# Acids, amides and leucines: an antibody meets a response regulator

How does an antibody grip a surface where greasy and charged side chains sit side by side? This site on a response regulator from Alphaproteobacteria mixes leucines and a methionine with acids, glutamines and an arginine. Covering the hydrophobic groups pushes water away from their polar neighbours, which then need other partners.

Target: MLRVICGHVQEDFRVPDDILISVIDDDESLCLAMVGLIRSFGYRASGHGSAEAFLRSGEMARARCIVTDIHMAGLNGLELKQLLDEQECHVPVIMMTARTEEALLMRARESGALCLLQKPFPADALIGWIDKALAT

Starting antibody Fv: VH: QVQLQQPGAELVKPGASVKLSCKASGYTFTKRYIHWVKQRPGRGLEWIGRIDPKKGSTAYNEKFKSKATLTVDKPSSTAYMALSSLTSADSAVYYCARLAQPGLLVLGYWGQGTTLTVSS VL: QAVVTQESALTTSPGETVTLTCRSSTGAITDGNLVNWVQEKPDHLFTGLIGGFGKRLPGVPARFSGSLIGDKAALTITGGQTEDEAIYFCALRYNGHRVFGGGTKLTVL

The two are predicted to dock like this:
């Protein structure tokens, strides 16, 4: 049955409102942890190990919010944001970084990202920004 | 069904200016960027720039920044490229184009091009 | 600024496989360059063929494929047909700009 558990959907009668959050981080364990966290708040979520994997997936056409690490091999998170703009994709982008240098903060602000989260961050900070992204 | 309509030819004198038009139909004009491309024989294609018809914001190839000015008229669904201080190097075919769809970064819909001849 | 180079002309015959290449002056072409391909037929008729990551646009025949081979990008036409006679341009993304190659004139005899 297409409904979870043969038409008797326990906590998930359908994926609520089909909201997809795409998560991009080359740290596989952190990526899976964030996907699990986002799912625990009732959203759909998918993880990608690189910006290129995300782009190849076609999810930019479906995602309602993108959560990406900045420092990745290949296309980094800032380059990804610029590429999304070039492709006329206006999905809100939340960026993550372990670094706090002022030049990085300024580049993230200039990119038009919704916000920049410093790792480590509390779960409610991430979810709060996702909720804000979905409200716009 | 998506169409970008351009005049076939323009003849102008050196030193003059010209405003080339691109009328869009078959989609919501403000939802897609319009790109402009120059073609000279034997020199391939050169990307000039693009405009967001919704916001009016532009991006230019640095080579054309002092030569070209991109504008739109929303009511008529028409994009314009003004070229200034024309020289024989500006003689070319000029196209407007847009992405086939977001996410594929390929110009999938093109106008027929305007052949600009700059001649004394 | 980057220069993108293509063969100026190639000749093939119906049913043959032909590969057009695209090379960057800045080094090896990567996934981040999002190589794409457009076709120009006579009288300035441009259409898109291949988007980033080798994605074929709807309606483009399956005989067209895009790939990265070594340091270059390639457009392969498997079993070419007479209507494939055209000029083919690759385009590369460089930091918000796009740069076209010089185009390859493909003749099908």
């Amino acid at each position: 049955m297409l409904r979870v558990i043969c038409g008797h959907v326990q906590e998930d009668f359908r994926v609520p409102d089909d909201i997809l959050i795409s998560v991009i981080d080359d740290d596989e364990s952190l990526c899976l942890a964030m996907v699990g966290l986002i799912r625990s708040f009732g959203y759909r979520a998918s993880g990608h190990g690189s910006a290129e994997a995300f782009l190849r997936s076609g999810e930019m056409a479906r995602a309602r919010c993108i959560v990406t690490d900045i420092h990745m091999a290949g296309l980094n998170g800032l380059e990804l944001k610029q590429l999304l703009d070039e492709q006329e994709c206006h999905v809100p982008v939340i960026m993550m970084t372990a670094r706090t240098e002022e030049a990085l903060l300024m580049r993230a602000r200039e990119s038009g990202a919704l916000c920049l989260l410093q790792k480590p961050f509390p779960a409610d900070a991430l979810i709060g920004w996702i909720d804000k992204a979905l409200a716009t | 069904q998506v169409q970008l309509q351009q005049p076939g030819a323009e003849l102008v004198k050196p030193g003059a200016s010209v405003k080339l038009s691109c009328k869009a139909s078959g989609y919501t004009f403000t939802k897609r960027y319009i790109h402009w491309v120059k073609q000279r024989p034997g020199r391939g294609l050169e990307w000039i720039g693009r405009i967001d018809p919704k916001k009016g914001s532009t991006a230019y190839n640095e080579k054309f920044k002092s030569k070209a000015t991109l504008t739109v008229d929303k009511p008529s669904s028409t994009a314009y490229m003004a070229l200034s201080s024309l020289t024989s190097a500006d003689s070319a075919v000029y196209y407007c184009a847009r992405l086939a769809q977001p996410g594929l970064l390929v110009l999938g819909y093109w106008g027929q091009g305007t052949t600009l001849t700059v001649s004394s | 600024q980057a220069v993108v180079t293509q063969e100026s002309a190639l000749t093939t015959s119906p049913g043959e496989t032909v590969t057009l290449t695209c090379r960057s002056s800045t080094g090896a072409i990567t996934d981040g360059n999002l190589v794409n391909w457009v076709q120009e037929k006579p009288d300035h008729l441009f259409t898109g063929l291949i988007g980033g990551f080798g994605k074929r646009l709807p309606g483009v025949p399956a005989r067209f494929s895009g790939s990265l081979i070594g340091d270059k990008a390639a457009l392969t036409i498997t079993g070419g047909q007479t209507e494939d006679e055209a000029i083919y341009f690759c385009a590369l993304r460089y930091n918000g700009h796009r740069v076209f190659g010089g185009g390859t004139k493909l003749t099908v005899l």

Antibody residues carry H: for the heavy chain or L: for the light, target residues have no prefix, and numbering is sequential along each chain. All structures and outcomes here come from computation, not experiment. Each round modifies the working design, meaning the best so far.

## The heavy-chain loops and CDR-L3

Q: H:G108, in CDR-H3, has no lasting contact with the target. Does H:G108A reduce binding?

A: No, predicted binding holds. Alanine makes no lasting contact either, so its methyl group seems to be simply tolerated. The working design keeps glycine.

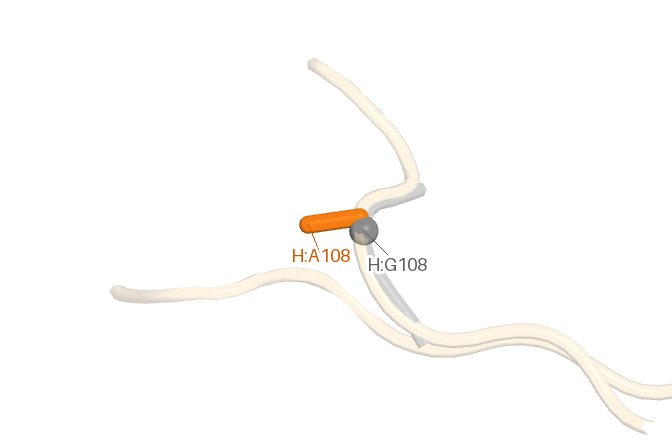
H:G108A, with the old side chain gray and the new one orange; target residues, blue in close-ups, are too distant to appear here. Throughout, dashed lines are the polar contacts of just the one model drawn; the text counts only contacts that most of the models share.

Q: H:R32 in CDR-H1 grazes E88, while L:R93 in CDR-L3 rests against L83 and E86 and forms a salt bridge with the latter. How does H:R32Q plus L:R93K fare against the working design?

A: It is predicted to fare far worse and is dropped. No reliable bound arrangement emerges, so there are no new contacts to read, and neither substitution can be singled out.

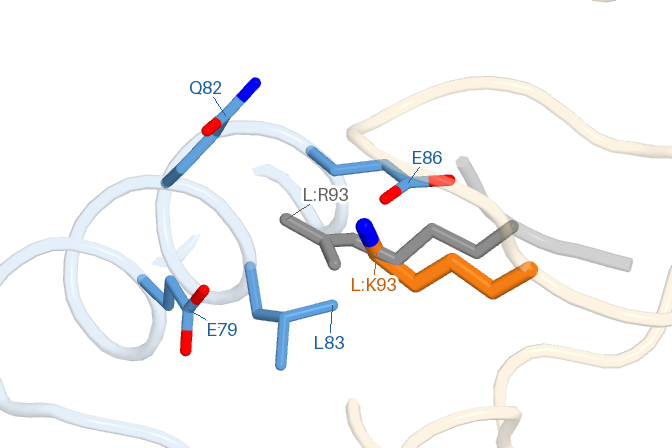
L:R93K with target residues E79, Q82, L83 and E86.

## The light chain near E52 and R56

Q: L:D31 in CDR-L1 forms a salt bridge with R56, which L:K55 in CDR-L2 only brushes. Does L:D31Y plus L:K55Y weaken the interaction?

A: Yes, it weakens the modelled interaction. L:Y31 lies against E52, and L:Y55 finds no stable partner. The lost charge pair is a plausible cause, though this round cannot separate the substitutions.

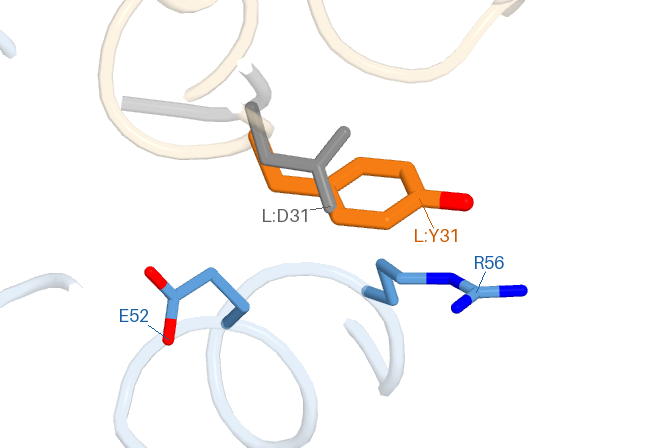
L:D31Y with target residues E52 and R56.

Q: Asparagine has the shape of the aspartate that pairs with R56, without its charge. Is L:D31N a better binder, a worse binder or equivalent?

A: A worse binder, by prediction. L:N31 only skims E52 and R56, which suggests that the charge matters.

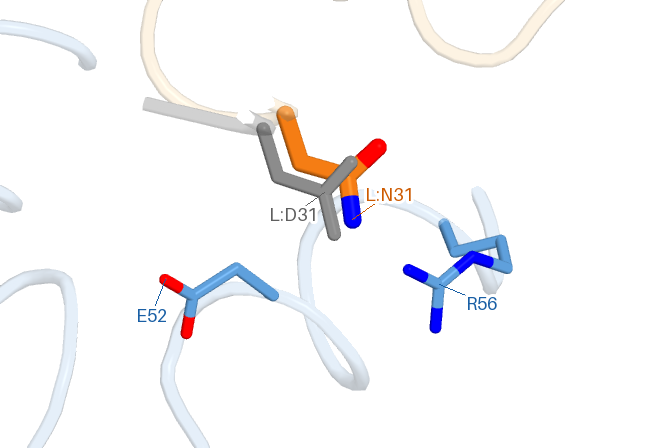
L:D31N with target residues E52 and R56.

Q: Threonine puts a hydroxyl in place of that same salt-bridging carboxylate. Does L:D31T reduce binding?

A: Yes, it reduces predicted binding. L:T31 hydrogen-bonds to E52, but this apparently cannot replace the attraction to R56. The working design keeps L:D31.

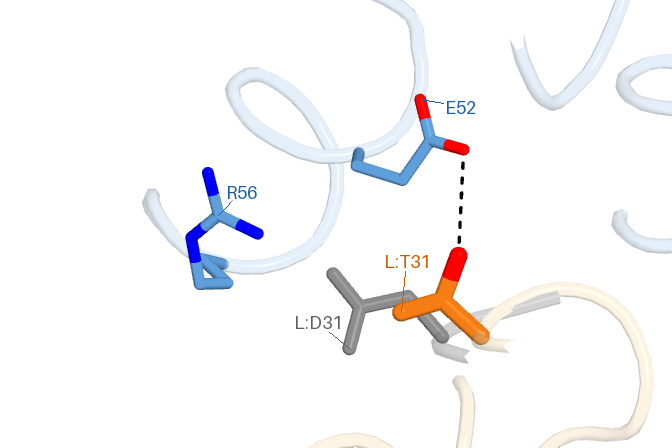
L:D31T with target residues E52 and R56.

## Around Q87 and the neighbouring leucines

Q: H:L104 in CDR-H3 hydrogen-bonds to Q87 through its backbone. How does H:L104E fare?

A: It fares better in the prediction and joins the working design. H:E104 itself only grazes Q87, so its own contacts do not explain the gain. Elsewhere, H:L105 now meets L83 and L:L34 meets L55, while E86 loses its packing with L:R93 and its bond to the L:G96 backbone. The antibody may be settling toward the target's leucines.

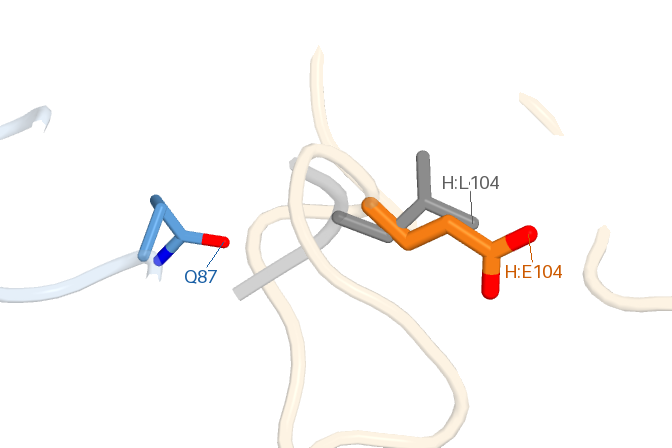
H:L104E with target residue Q87.

Q: H:Y33 in CDR-H1 lies against E88 and bonds to it through the backbone, and H:L99 in CDR-H3 touches Q87 and E88. Does H:Y33H plus H:L99H weaken the interaction?

A: Yes, the computed interaction weakens, and the pair is discarded. H:H33 keeps those E88 contacts and reaches E86, as does H:R50, but H:H99 touches only Q87. Backbone bonds from H:G103 and H:L105 to Q87 disappear, along with the contact between H:L105 and L83. Together, the histidines may unseat CDR-H3.

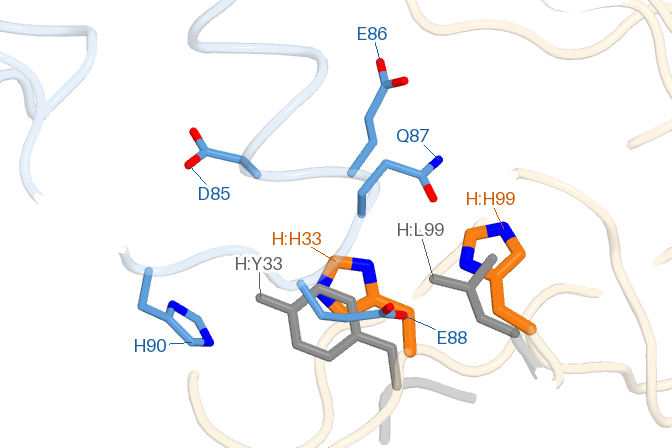
H:Y33H and H:L99H with target residues D85, E86, Q87, E88 and H90.

Q: H:P102 in CDR-H3 brushes Q87 and E88, and L:D31 now touches E52 as well as pairing with R56. Is H:P102A plus L:D31N better, worse or equivalent?

A: Worse, as modelled, so neither is kept. H:A102 rests on E88, H:G103 gains a backbone-to-backbone bond with Q87, and L:R93 settles against E86 again. However, H:L105 lets go of L83 and Q87, and L:N31 loses the salt bridge. L:D31N already scores as a setback alone, so it probably contributes; the effect of H:P102A is unresolved.

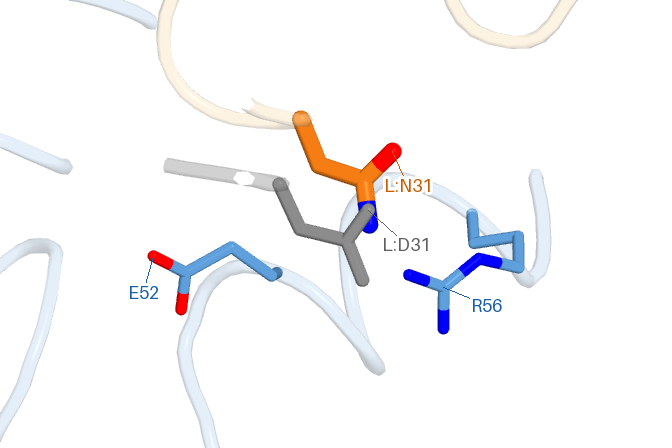
L:D31N with target residues E52 and R56.

Q: L:L34 in CDR-L1 nestles against L55, L75 and L83, while L:R98 in CDR-L3 just reaches Q87. Does L:L34Y plus L:R98S reduce binding?

A: Yes, expected binding falls, and the working design stands. L:Y34 keeps L83 and both touches and hydrogen-bonds to Q87, but leaves L55 and L75. L:S98 has no lasting contact, and the CDR-H3 backbone bonds to Q87 rearrange. A bulky, polar ring may suit the leucine patch poorly, though removing an arginine near an acidic surface could also matter.

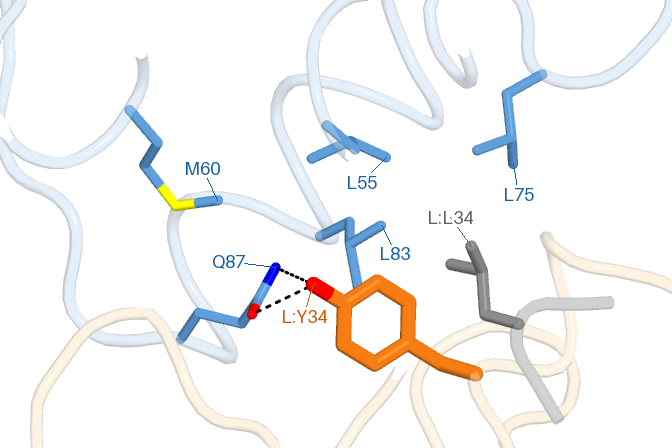
L:L34Y with target residues L55, M60, L75, L83 and Q87.

Q: H:L105 touches L83 and Q87, with a backbone bond to the latter, while L:H97 in CDR-L3 has no consistent partner. How does H:L105F plus L:H97Q fare?

A: It is predicted to fare better, and both are carried forward. H:F105 keeps the leucine's contacts and adds M60, while L:Q97 stays unengaged. L:R93 regains its packing against E86, and L:L34 loses L55. A larger ring filling hydrophobic space is the likelier explanation, but neither substitution is tested alone.

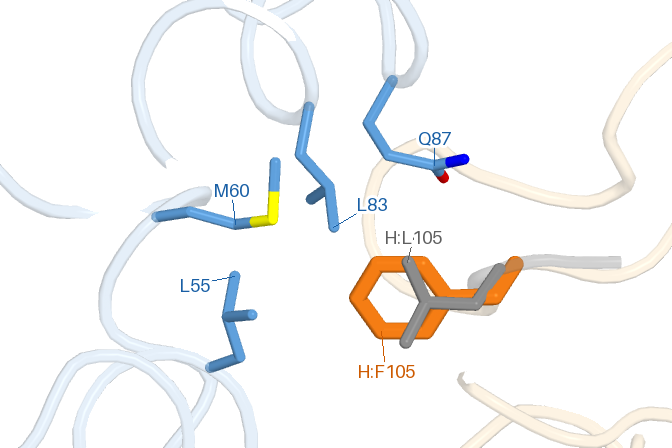
H:L105F with target residues L55, M60, L83 and Q87.

## The acidic stretch and the light-chain loops

Q: Besides its E88 contacts, H:Y33 now hydrogen-bonds to the backbone of D85. Does H:Y33D weaken the interaction?

A: No, the modelled interaction is essentially unaffected. H:D33 loses the D85 bond and brings a like charge near E88, yet keeps its packing and backbone bond there, while H:R50 reaches E86. The backbone may matter more here than the side chain. Tyrosine stays.

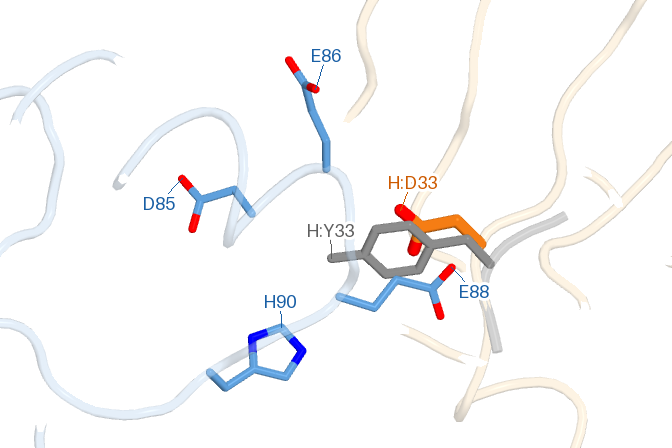
H:Y33D with target residues D85, E86, E88 and H90.

Q: L:N95 in CDR-L3 makes only glancing contact with Q82. Is L:N95R better, worse or equivalent?

A: Equivalent in the prediction, so it is not adopted. The arginine finds no steady partner, which is probably why the extra positive charge brings nothing.

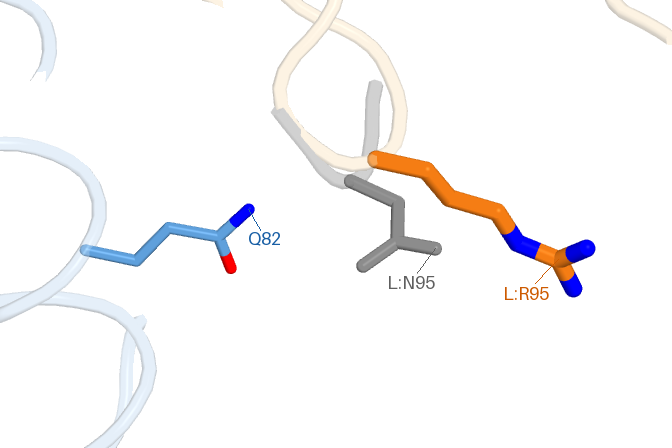
L:N95R with target residue Q82.

Q: L:R93 lies against L83 and E86 and forms a salt bridge with E86. Does L:R93F reduce binding?

A: No, it increases predicted binding and enters the working design. L:F93 touches the same residues, and L:R98 takes over the salt bridge to E86. H:E104 gains a backbone bond to Q87, although H:Y33 loses D85 and L:L34 loses L83. The ring seems to supply the packing while a nearby arginine satisfies the charge.

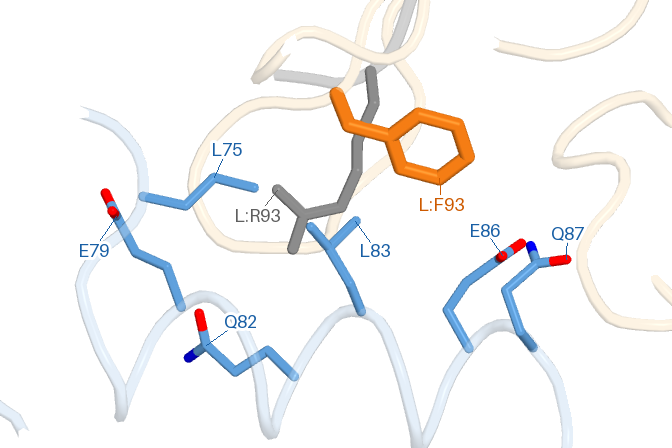
L:R93F with target residues L75, E79, Q82, L83, E86 and Q87.

Q: L:N33 in CDR-L1 makes no persistent contact with the target. How does L:N33P fare?

A: It fares worse in the model and is left out. L:P33 brushes R56, L:D31 meets L75 and L:L34 meets L55, but the salt bridge between L:D31 and R56 is gone. Proline restricts the backbone and may reshape the loop that positions the aspartate.

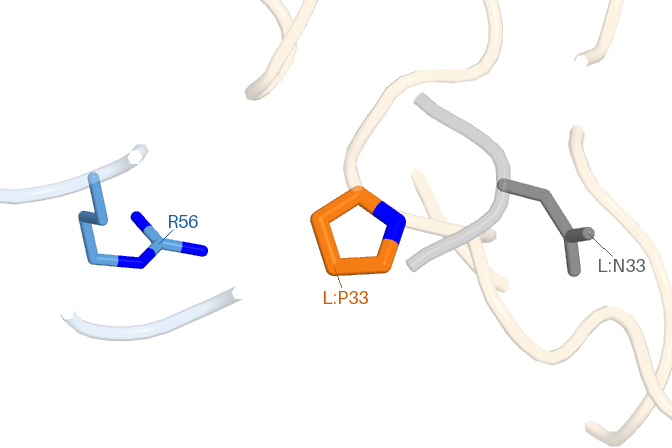
L:N33P with target residue R56, the old binder laid onto the new pose.

## What this surface wants

The best design overall carries H:L104E, H:L105F, L:R93F and L:H97Q. It is predicted to bind far better than the start, and its interface is modelled with confidence.

Final design: VH: QVQLQQPGAELVKPGASVKLSCKASGYTFTKRYIHWVKQRPGRGLEWIGRIDPKKGSTAYNEKFKSKATLTVDKPSSTAYMALSSLTSADSAVYYCARLAQPGEFVLGYWGQGTTLTVSS VL: QAVVTQESALTTSPGETVTLTCRSSTGAITDGNLVNWVQEKPDHLFTGLIGGFGKRLPGVPARFSGSLIGDKAALTITGGQTEDEAIYFCALFYNGQRVFGGGTKLTVL

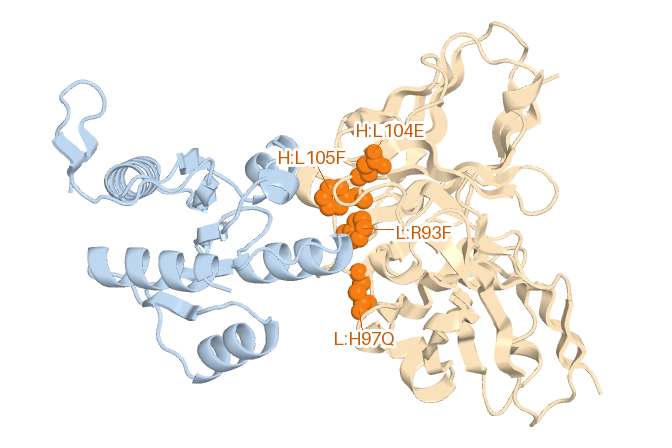
The whole final complex, with the target pale blue, the binder pale orange and side chains that differ from the start as orange spheres.

The predictions favor a CDR-H3 that holds Q87 through the backbone of H:G103, H:E104 and H:F105, with H:L99 lying across Q87 and E88. They prefer glutamate to leucine at H:104, for reasons the contacts leave unclear. Aromatic side chains appear to suit the exposed leucines: in the final model, H:F105 and L:F53 cover L55, and L:F93 covers L83.

Around that core, the favored charges have specific partners: L:D31 with R56, L:R98 with E86, and H:R32 with E88. H:Y33 also holds E88, though aspartate serves about as well there.

The predictions argue against neutral replacements for L:D31 and against proline at L:33. They also disfavor H:R32Q with L:R93K, H:Y33H with H:L99H, and L:L34Y with L:R98S, each known only as a pair.